User: The target is the bacterial large ribosomal subunit protein uL22: MAARAIARFVRLGPRKVGRVLDLIRGKGILEAYQILKFTRRRATKAVENVLKSAVANTRTPGDEPNLYIAETYVGGGPVLKRMRPRAMGRAAIYKRKTCHIYIVVESRKVSARR

The starting nanobody, numbered sequentially along its chain, is: EVQLVESGGGLVQPGGSLRLSCAASGFTFSIHSMSWVRQAPGKGLEWIGRIHRSGVTIYNPSLESLVTISRDNSKNTLYLQMNSLRAEDTATYYCARGALGSYSYYVLGGLDVWGQGTTVTVSS

Computed backbone of the complex, before any changes:
Amino acid sequence: MAARAIARFVRLGPRKVGRVLDLIRGKGILEAYQILKFTRRRATKAVENVLKSAVANTRTPGDEPNLYIAETYVGGGPVLKRMRPRAMGRAAIYKRKTCHIYIVVESRKVSARR
Amino acid sequence: EVQLVESGGGLVQPGGSLRLSCAASGFTFSIHSMSWVRQAPGKGLEWIGRIHRSGVTIYNPSLESLVTISRDNSKNTLYLQMNSLRAEDTATYYCARGALGSYSYYVLGGLDVWGQGTTVTVSS
């Protein structure tokens, strides 16, 4: 039993998201929620939201103790360019990275069945 | 000796469909996630999607409506179905194996074995 969720076009750089994903990869989902609760990074809420969506997509309420994070990935999204005013009439171009967040959750009991 | 061999490439007309295969040998196919990646002439690598050992798939959002990844673990074969092909889909298509216990978080990361590729040309 496995399910996935994707967040597309997240306005965060892939490196920052990837570091949060590394903290939870392979963990049981209940432990992962605790790790995210105490991780004070900008990417944490985005990752938590994707994880909750993946768990909901299993459609197995009450199975949370058996679920773990089987795979996590981040892909680079479009780089957004913006003009921002600077002092003395100058303008600067800002590059804003985006990403896509992928989480796959799986039941631990699936591998024991054949 | 671990090998991945892609096949099924060729010339197709715009709007056509094509199914690519990737035959795996020398390892336990059924426990690995697998990916498809393509490279258009003069361009960088573009990740198409990944299929988990359970059959759950994830796709590049820009390609999701055009492609379907599947696997047949009894035949050690990975598949890519492509529909409504356009000239921009002309590329070399690679299959790649996901490493066990992956430590990389990028969609192209953790791909430890690659095939030689099969070329798809979409032209009118």

Advisor: Every structure and effect here comes from a computer prediction, with nothing measured in a lab.

User: What does V107→S in the binder's CDR3 do?

Advisor: The modelled interface deteriorates. V107 shares a backbone hydrogen bond with target V74 and rests against target G75 and Y102, while the serine candidate cannot be placed reliably. A small polar side chain probably cannot replace valine's nonpolar packing.

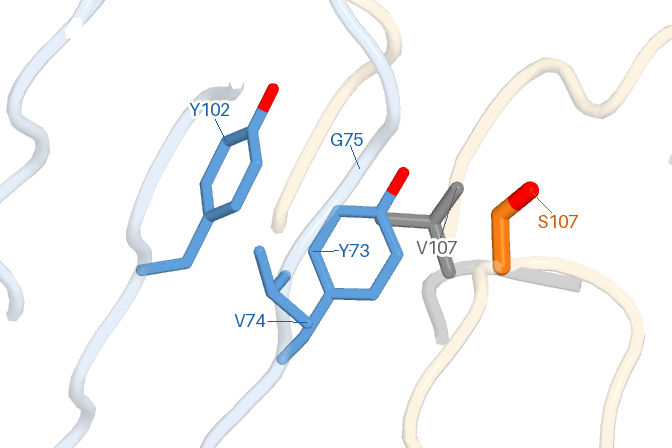
V107→S beside target Y73, V74, G75 and Y102, with the old side chain gray, the new one orange and target residues blue. Dashes in these pictures mark polar contacts in a single prediction; the text goes by what most predictions agree on, which may be fewer bonds.

User: And R50→F in CDR2?

Advisor: The predicted effect is negative. R50 lies against target Y73 and hydrogen-bonds to it. Phenylalanine's side chain cannot form that bond, which may explain why no dependable binding arrangement emerges.

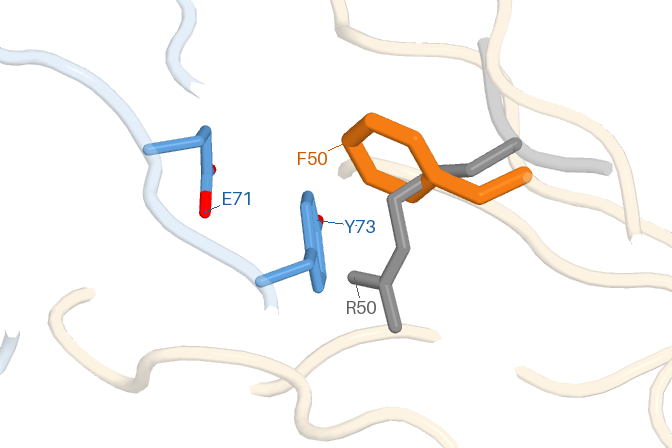
R50→F with target E71 and Y73.

User: How does V107→P fare?

Advisor: It makes the modelled interface deteriorate, leaving the binder's placement uncertain. Proline lacks an amide hydrogen and restricts the backbone, so it plausibly disrupts the pairing with target V74.

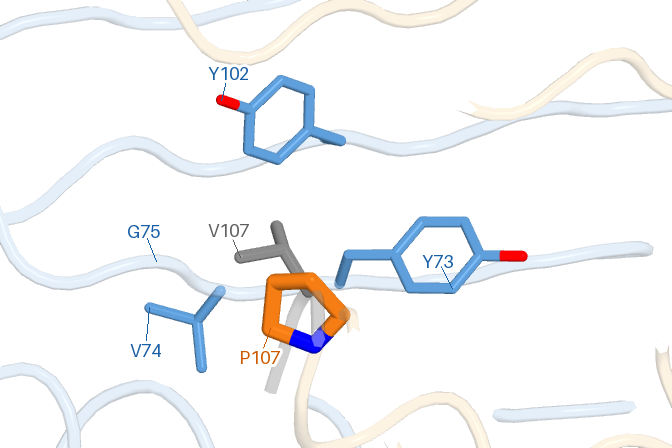
V107→P near target Y73, V74, G75 and Y102.

User: What about S102→R in CDR3?

Advisor: This substitution has a negative predicted effect. Binder S102 only grazes target R25, and with arginine the complex is poorly defined. Repulsion between the two positive side chains is one possible cause.

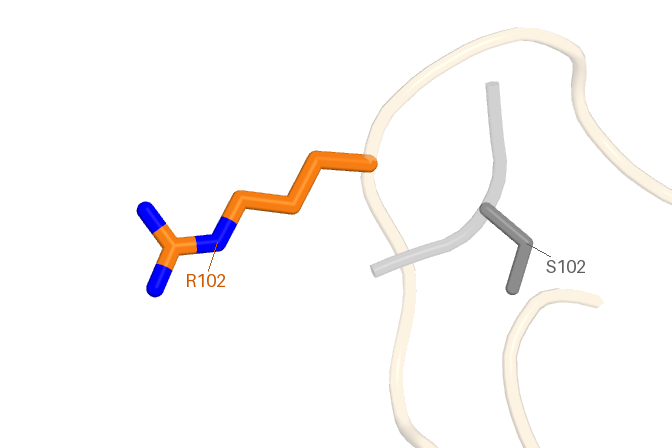
The binder's S102→R substitution.

User: What happens with H52→L in CDR2?

Advisor: The modelled interface deteriorates, so the start remains the running best. H52 sits against target E71, whereas the leucine candidate has no trustworthy placement. A polar ring may suit that acidic neighbour better than a branched hydrocarbon.

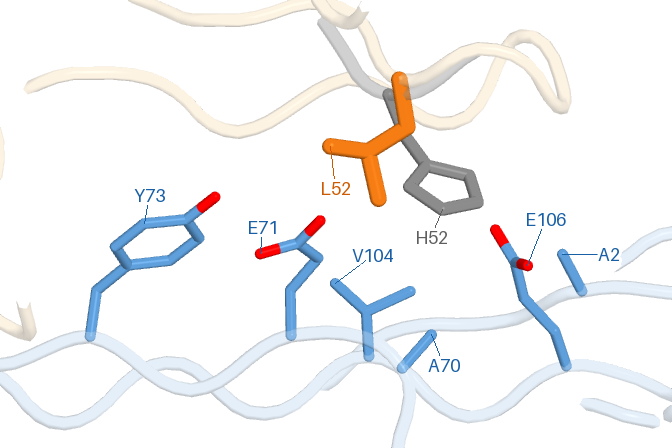
H52→L among target A2, A70, E71, Y73, V104 and E106.

User: And S102→N?

Advisor: The modelled interface improves, and this candidate becomes the running best. Serine's faint touch on target R25 goes, and asparagine has no consistent target partner. Elsewhere, binder Y59 gains a backbone hydrogen bond to target Y102, while binder Y106 loses its packing against target P14 and V74. The benefit may be indirect, perhaps through a change in loop shape.

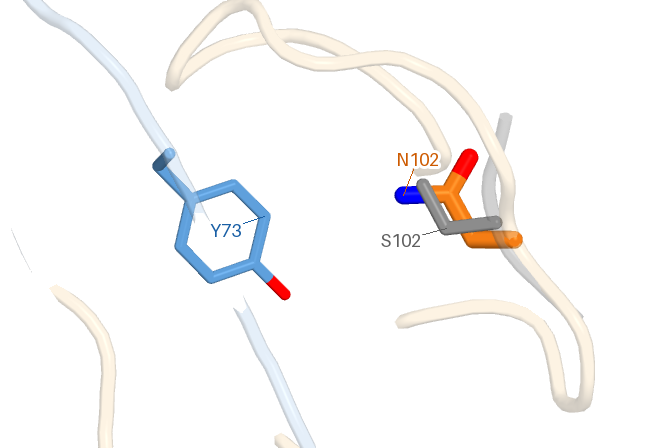
S102→N with target Y73.

User: With N102 carried forward, what does V107→P do?

Advisor: The predicted effect is strongly negative. Valine's backbone bond to target V74 and packing against target G75 and Y102 give way to an uncertain complex, again suggesting that proline interferes with backbone pairing.

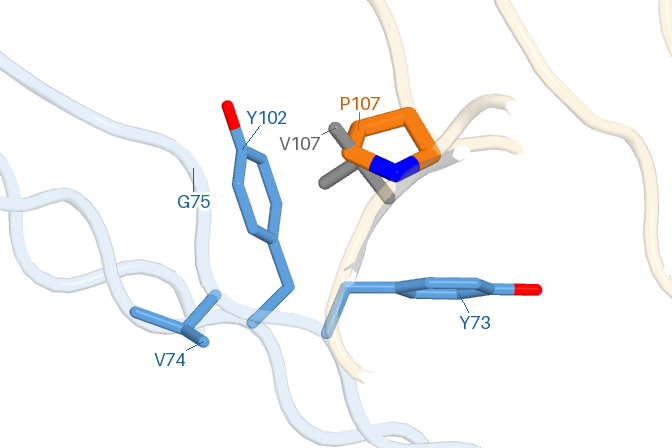
V107→P beside target Y73, V74, G75 and Y102.

User: How about R50→H?

Advisor: The modelled interface deteriorates sharply, and the binder finds no reliable position. Histidine can form hydrogen bonds, but it is shorter than arginine and usually neutral, so it probably cannot reproduce the bond and packing with target Y73.

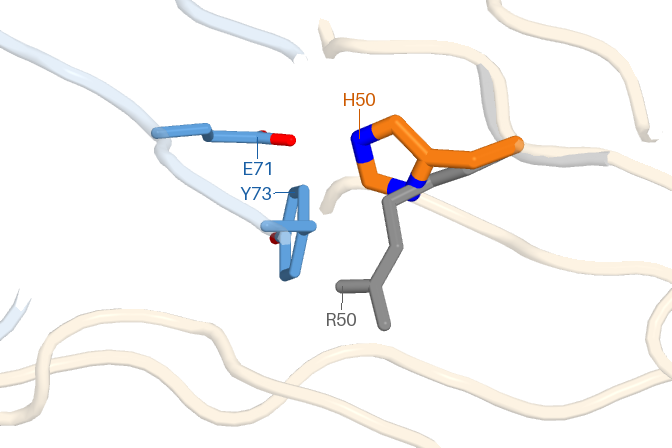
R50→H laid onto the earlier design's pose, with target E71 and Y73.

User: What comes of I58→L in CDR2?

Advisor: Its predicted effect is positive, and L58 joins the running best. Leucine keeps isoleucine's contacts with target R4, Y73 and Y102 and also reaches target V104. The two side chains are the same size, so branching farther from the backbone seems to fit this largely nonpolar patch better.

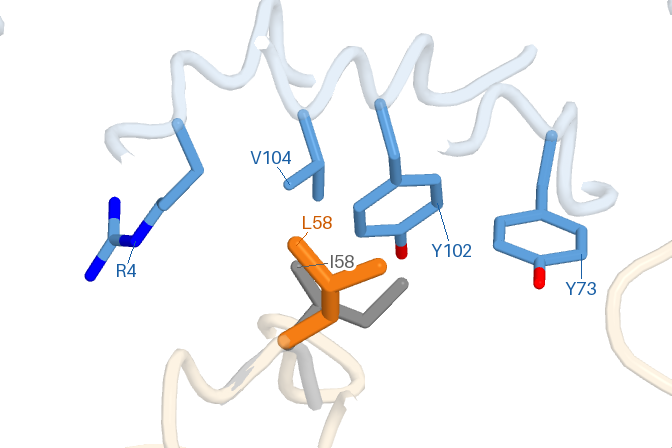
I58→L among target R4, Y73, Y102 and V104.

User: And next door, T57→V?

Advisor: The modelled interface is essentially unchanged, and the running best keeps T57. Both residues hydrogen-bond to target R4 through the backbone, which probably makes the side chain less important. Binder S33 loses its hydrogen bond to target E71, with no evident net cost.

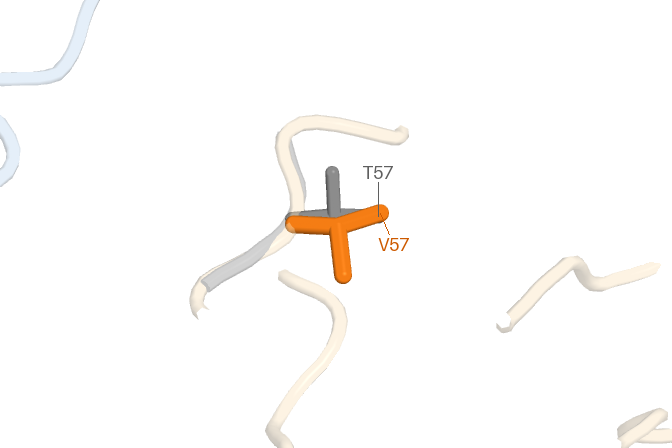
The binder's T57→V substitution.

User: What does V107→S do on this background?

Advisor: It has a large negative predicted effect, with no convincing arrangement of the complex. Serine could in principle keep the backbone bond to target V74, so the likelier problem is losing valine's fit against target G75 and Y102.

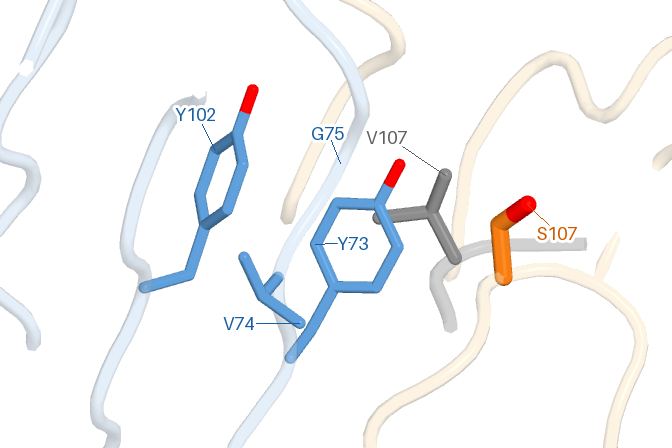
V107→S near target Y73, V74, G75 and Y102.

User: How does H52→Y compare with the running best?

Advisor: The modelled interface deteriorates greatly. H52 now nestles against target E71 and V104, while the tyrosine candidate cannot be positioned with confidence. The bigger ring may crowd the site, and together with the leucine result this suggests a preference for a compact polar residue.

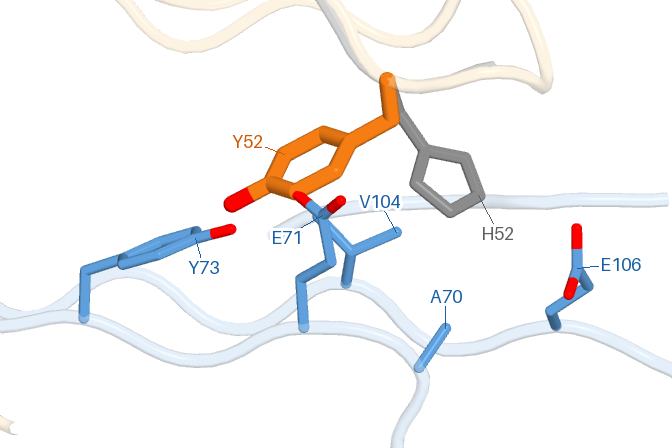
H52→Y laid onto the earlier design's pose, with target A70, E71, Y73, V104 and E106.

User: And R50→L?

Advisor: Here the predicted effect is heavily negative, and the binding geometry becomes uncertain. Leucine offers nonpolar surface but no side-chain hydrogen bond for target Y73. Like phenylalanine and histidine, it lacks arginine's combination of long reach and a charged, hydrogen-bonding tip, which this site appears to need.

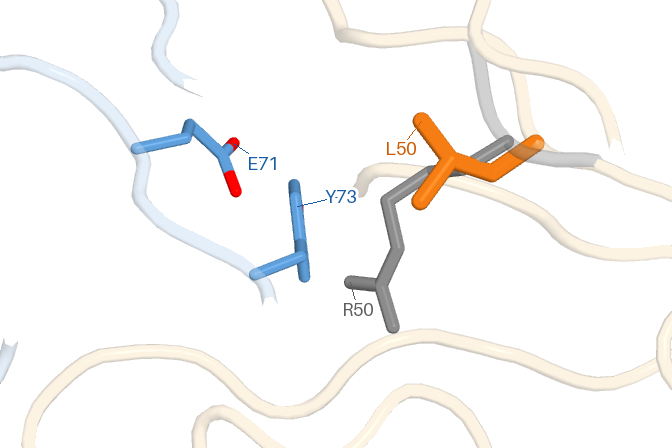
R50→L with target E71 and Y73.

User: What about Y106→S in CDR3?

Advisor: The modelled interface improves, so S106 is carried forward. In the running best, tyrosine only brushes target Y73 and V74, and serine does the same. The contacts do not explain the gain, although shedding a bulky, little-used ring might help the loop settle.

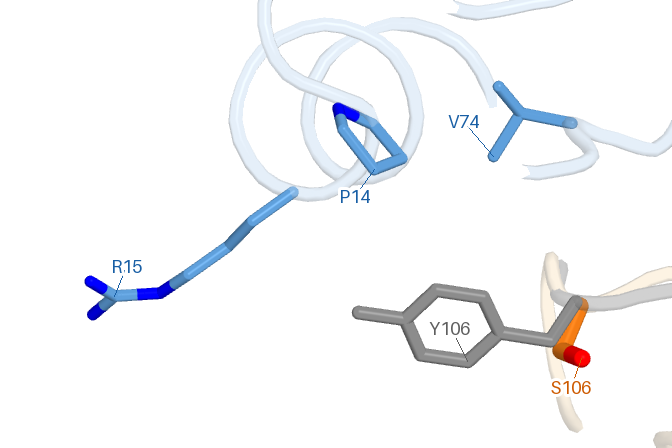
Y106→S with target P14, R15 and V74.

User: What does Y103→K do in the same loop?

Advisor: The predicted effect is positive, making this candidate the running best. Tyrosine has no persistent contact with the target, whereas K103 makes a backbone hydrogen bond to target R25. Both partners are positively charged, so the gain more plausibly reflects backbone positioning than charge attraction.

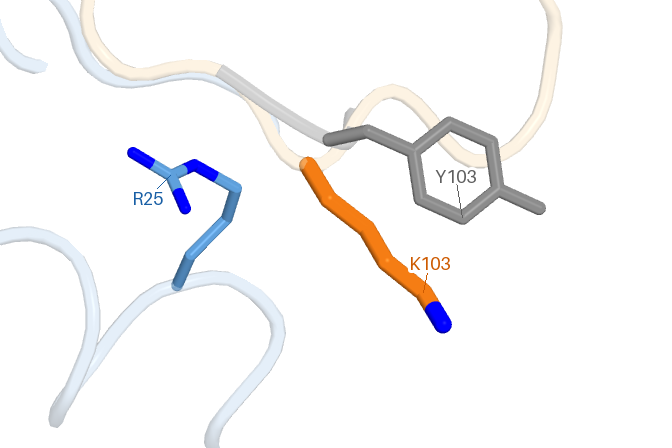
Y103→K beside target R25.

User: With K103 and S106 in place, how does V107→P fare?

Advisor: The modelled interface deteriorates, and valine stays. This time proline has a defined position, against target Y73, V74 and G75. Valine's backbone bond to target V74 and its contact with target Y102 are both missing, supporting the inference that proline's packing cannot make up for them.

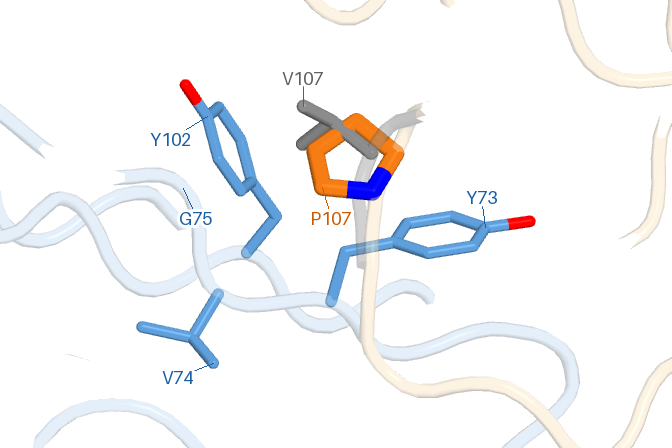
V107→P with target Y73, V74, G75 and Y102.

User: And S104→N in CDR3?

Advisor: The predicted effect is about neutral, so the binder keeps S104. Serine and asparagine both merely skim target R25, T72 and Y73, and exchanging small polar residues at such a loose contact seems to matter little.

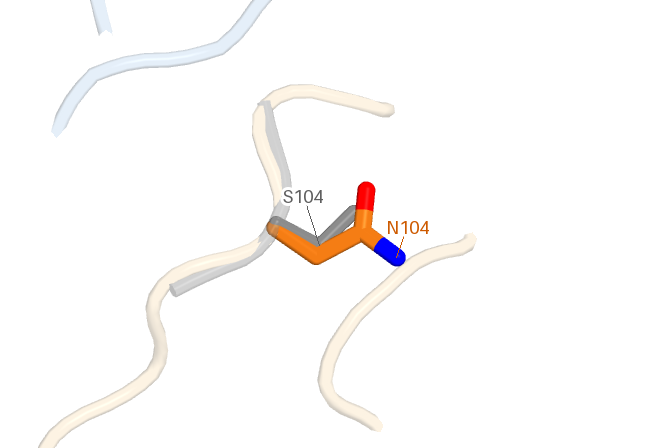
The binder's S104→N substitution.

User: Which candidate ranks highest overall?

Advisor: The one carrying I58→L + S102→N + Y103→K + Y106→S. Its modelled interface improves greatly on the start and is predicted with confidence.

Its sequence is: EVQLVESGGGLVQPGGSLRLSCAASGFTFSIHSMSWVRQAPGKGLEWIGRIHRSGVTLYNPSLESLVTISRDNSKNTLYLQMNSLRAEDTATYYCARGALGNKSYSVLGGLDVWGQGTTVTVSS

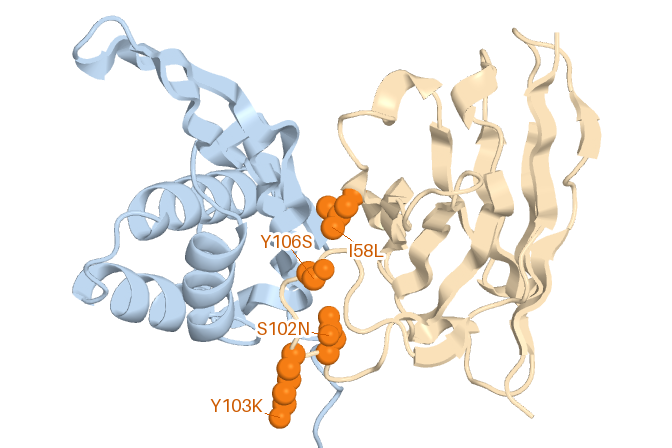
The whole final complex, with the target pale blue, the binder pale orange and side chains that differ from the start as orange spheres.

User: What does this target want from a binder?

Advisor: The predictions favor a binder that covers the target's strands with CDR2 and pairs its CDR3 backbone with target V74, through binder Y105 and V107. At binder position 107 they favor valine, which combines that backbone bond with nonpolar packing against target G75 and Y102. In CDR2 they favor a long hydrogen-bonding arginine at 50 for target Y73, a compact polar histidine at 52 beside target E71, and a leucine at 58 that reaches target V104.

Around this core, binder R53 and E64 form modelled salt bridges with target E106 and R8 respectively, and binder W47 lies against target Y102, though no substitution tests them. Among the loosely contacting CDR3 positions, the predictions prefer asparagine at 102, lysine at 103 and a small serine at 106, possibly for their influence on the loop.

The binder substitutions to avoid, on these predictions, are proline or serine at 107, phenylalanine, histidine or leucine at 50, leucine or tyrosine at 52, and arginine at 102.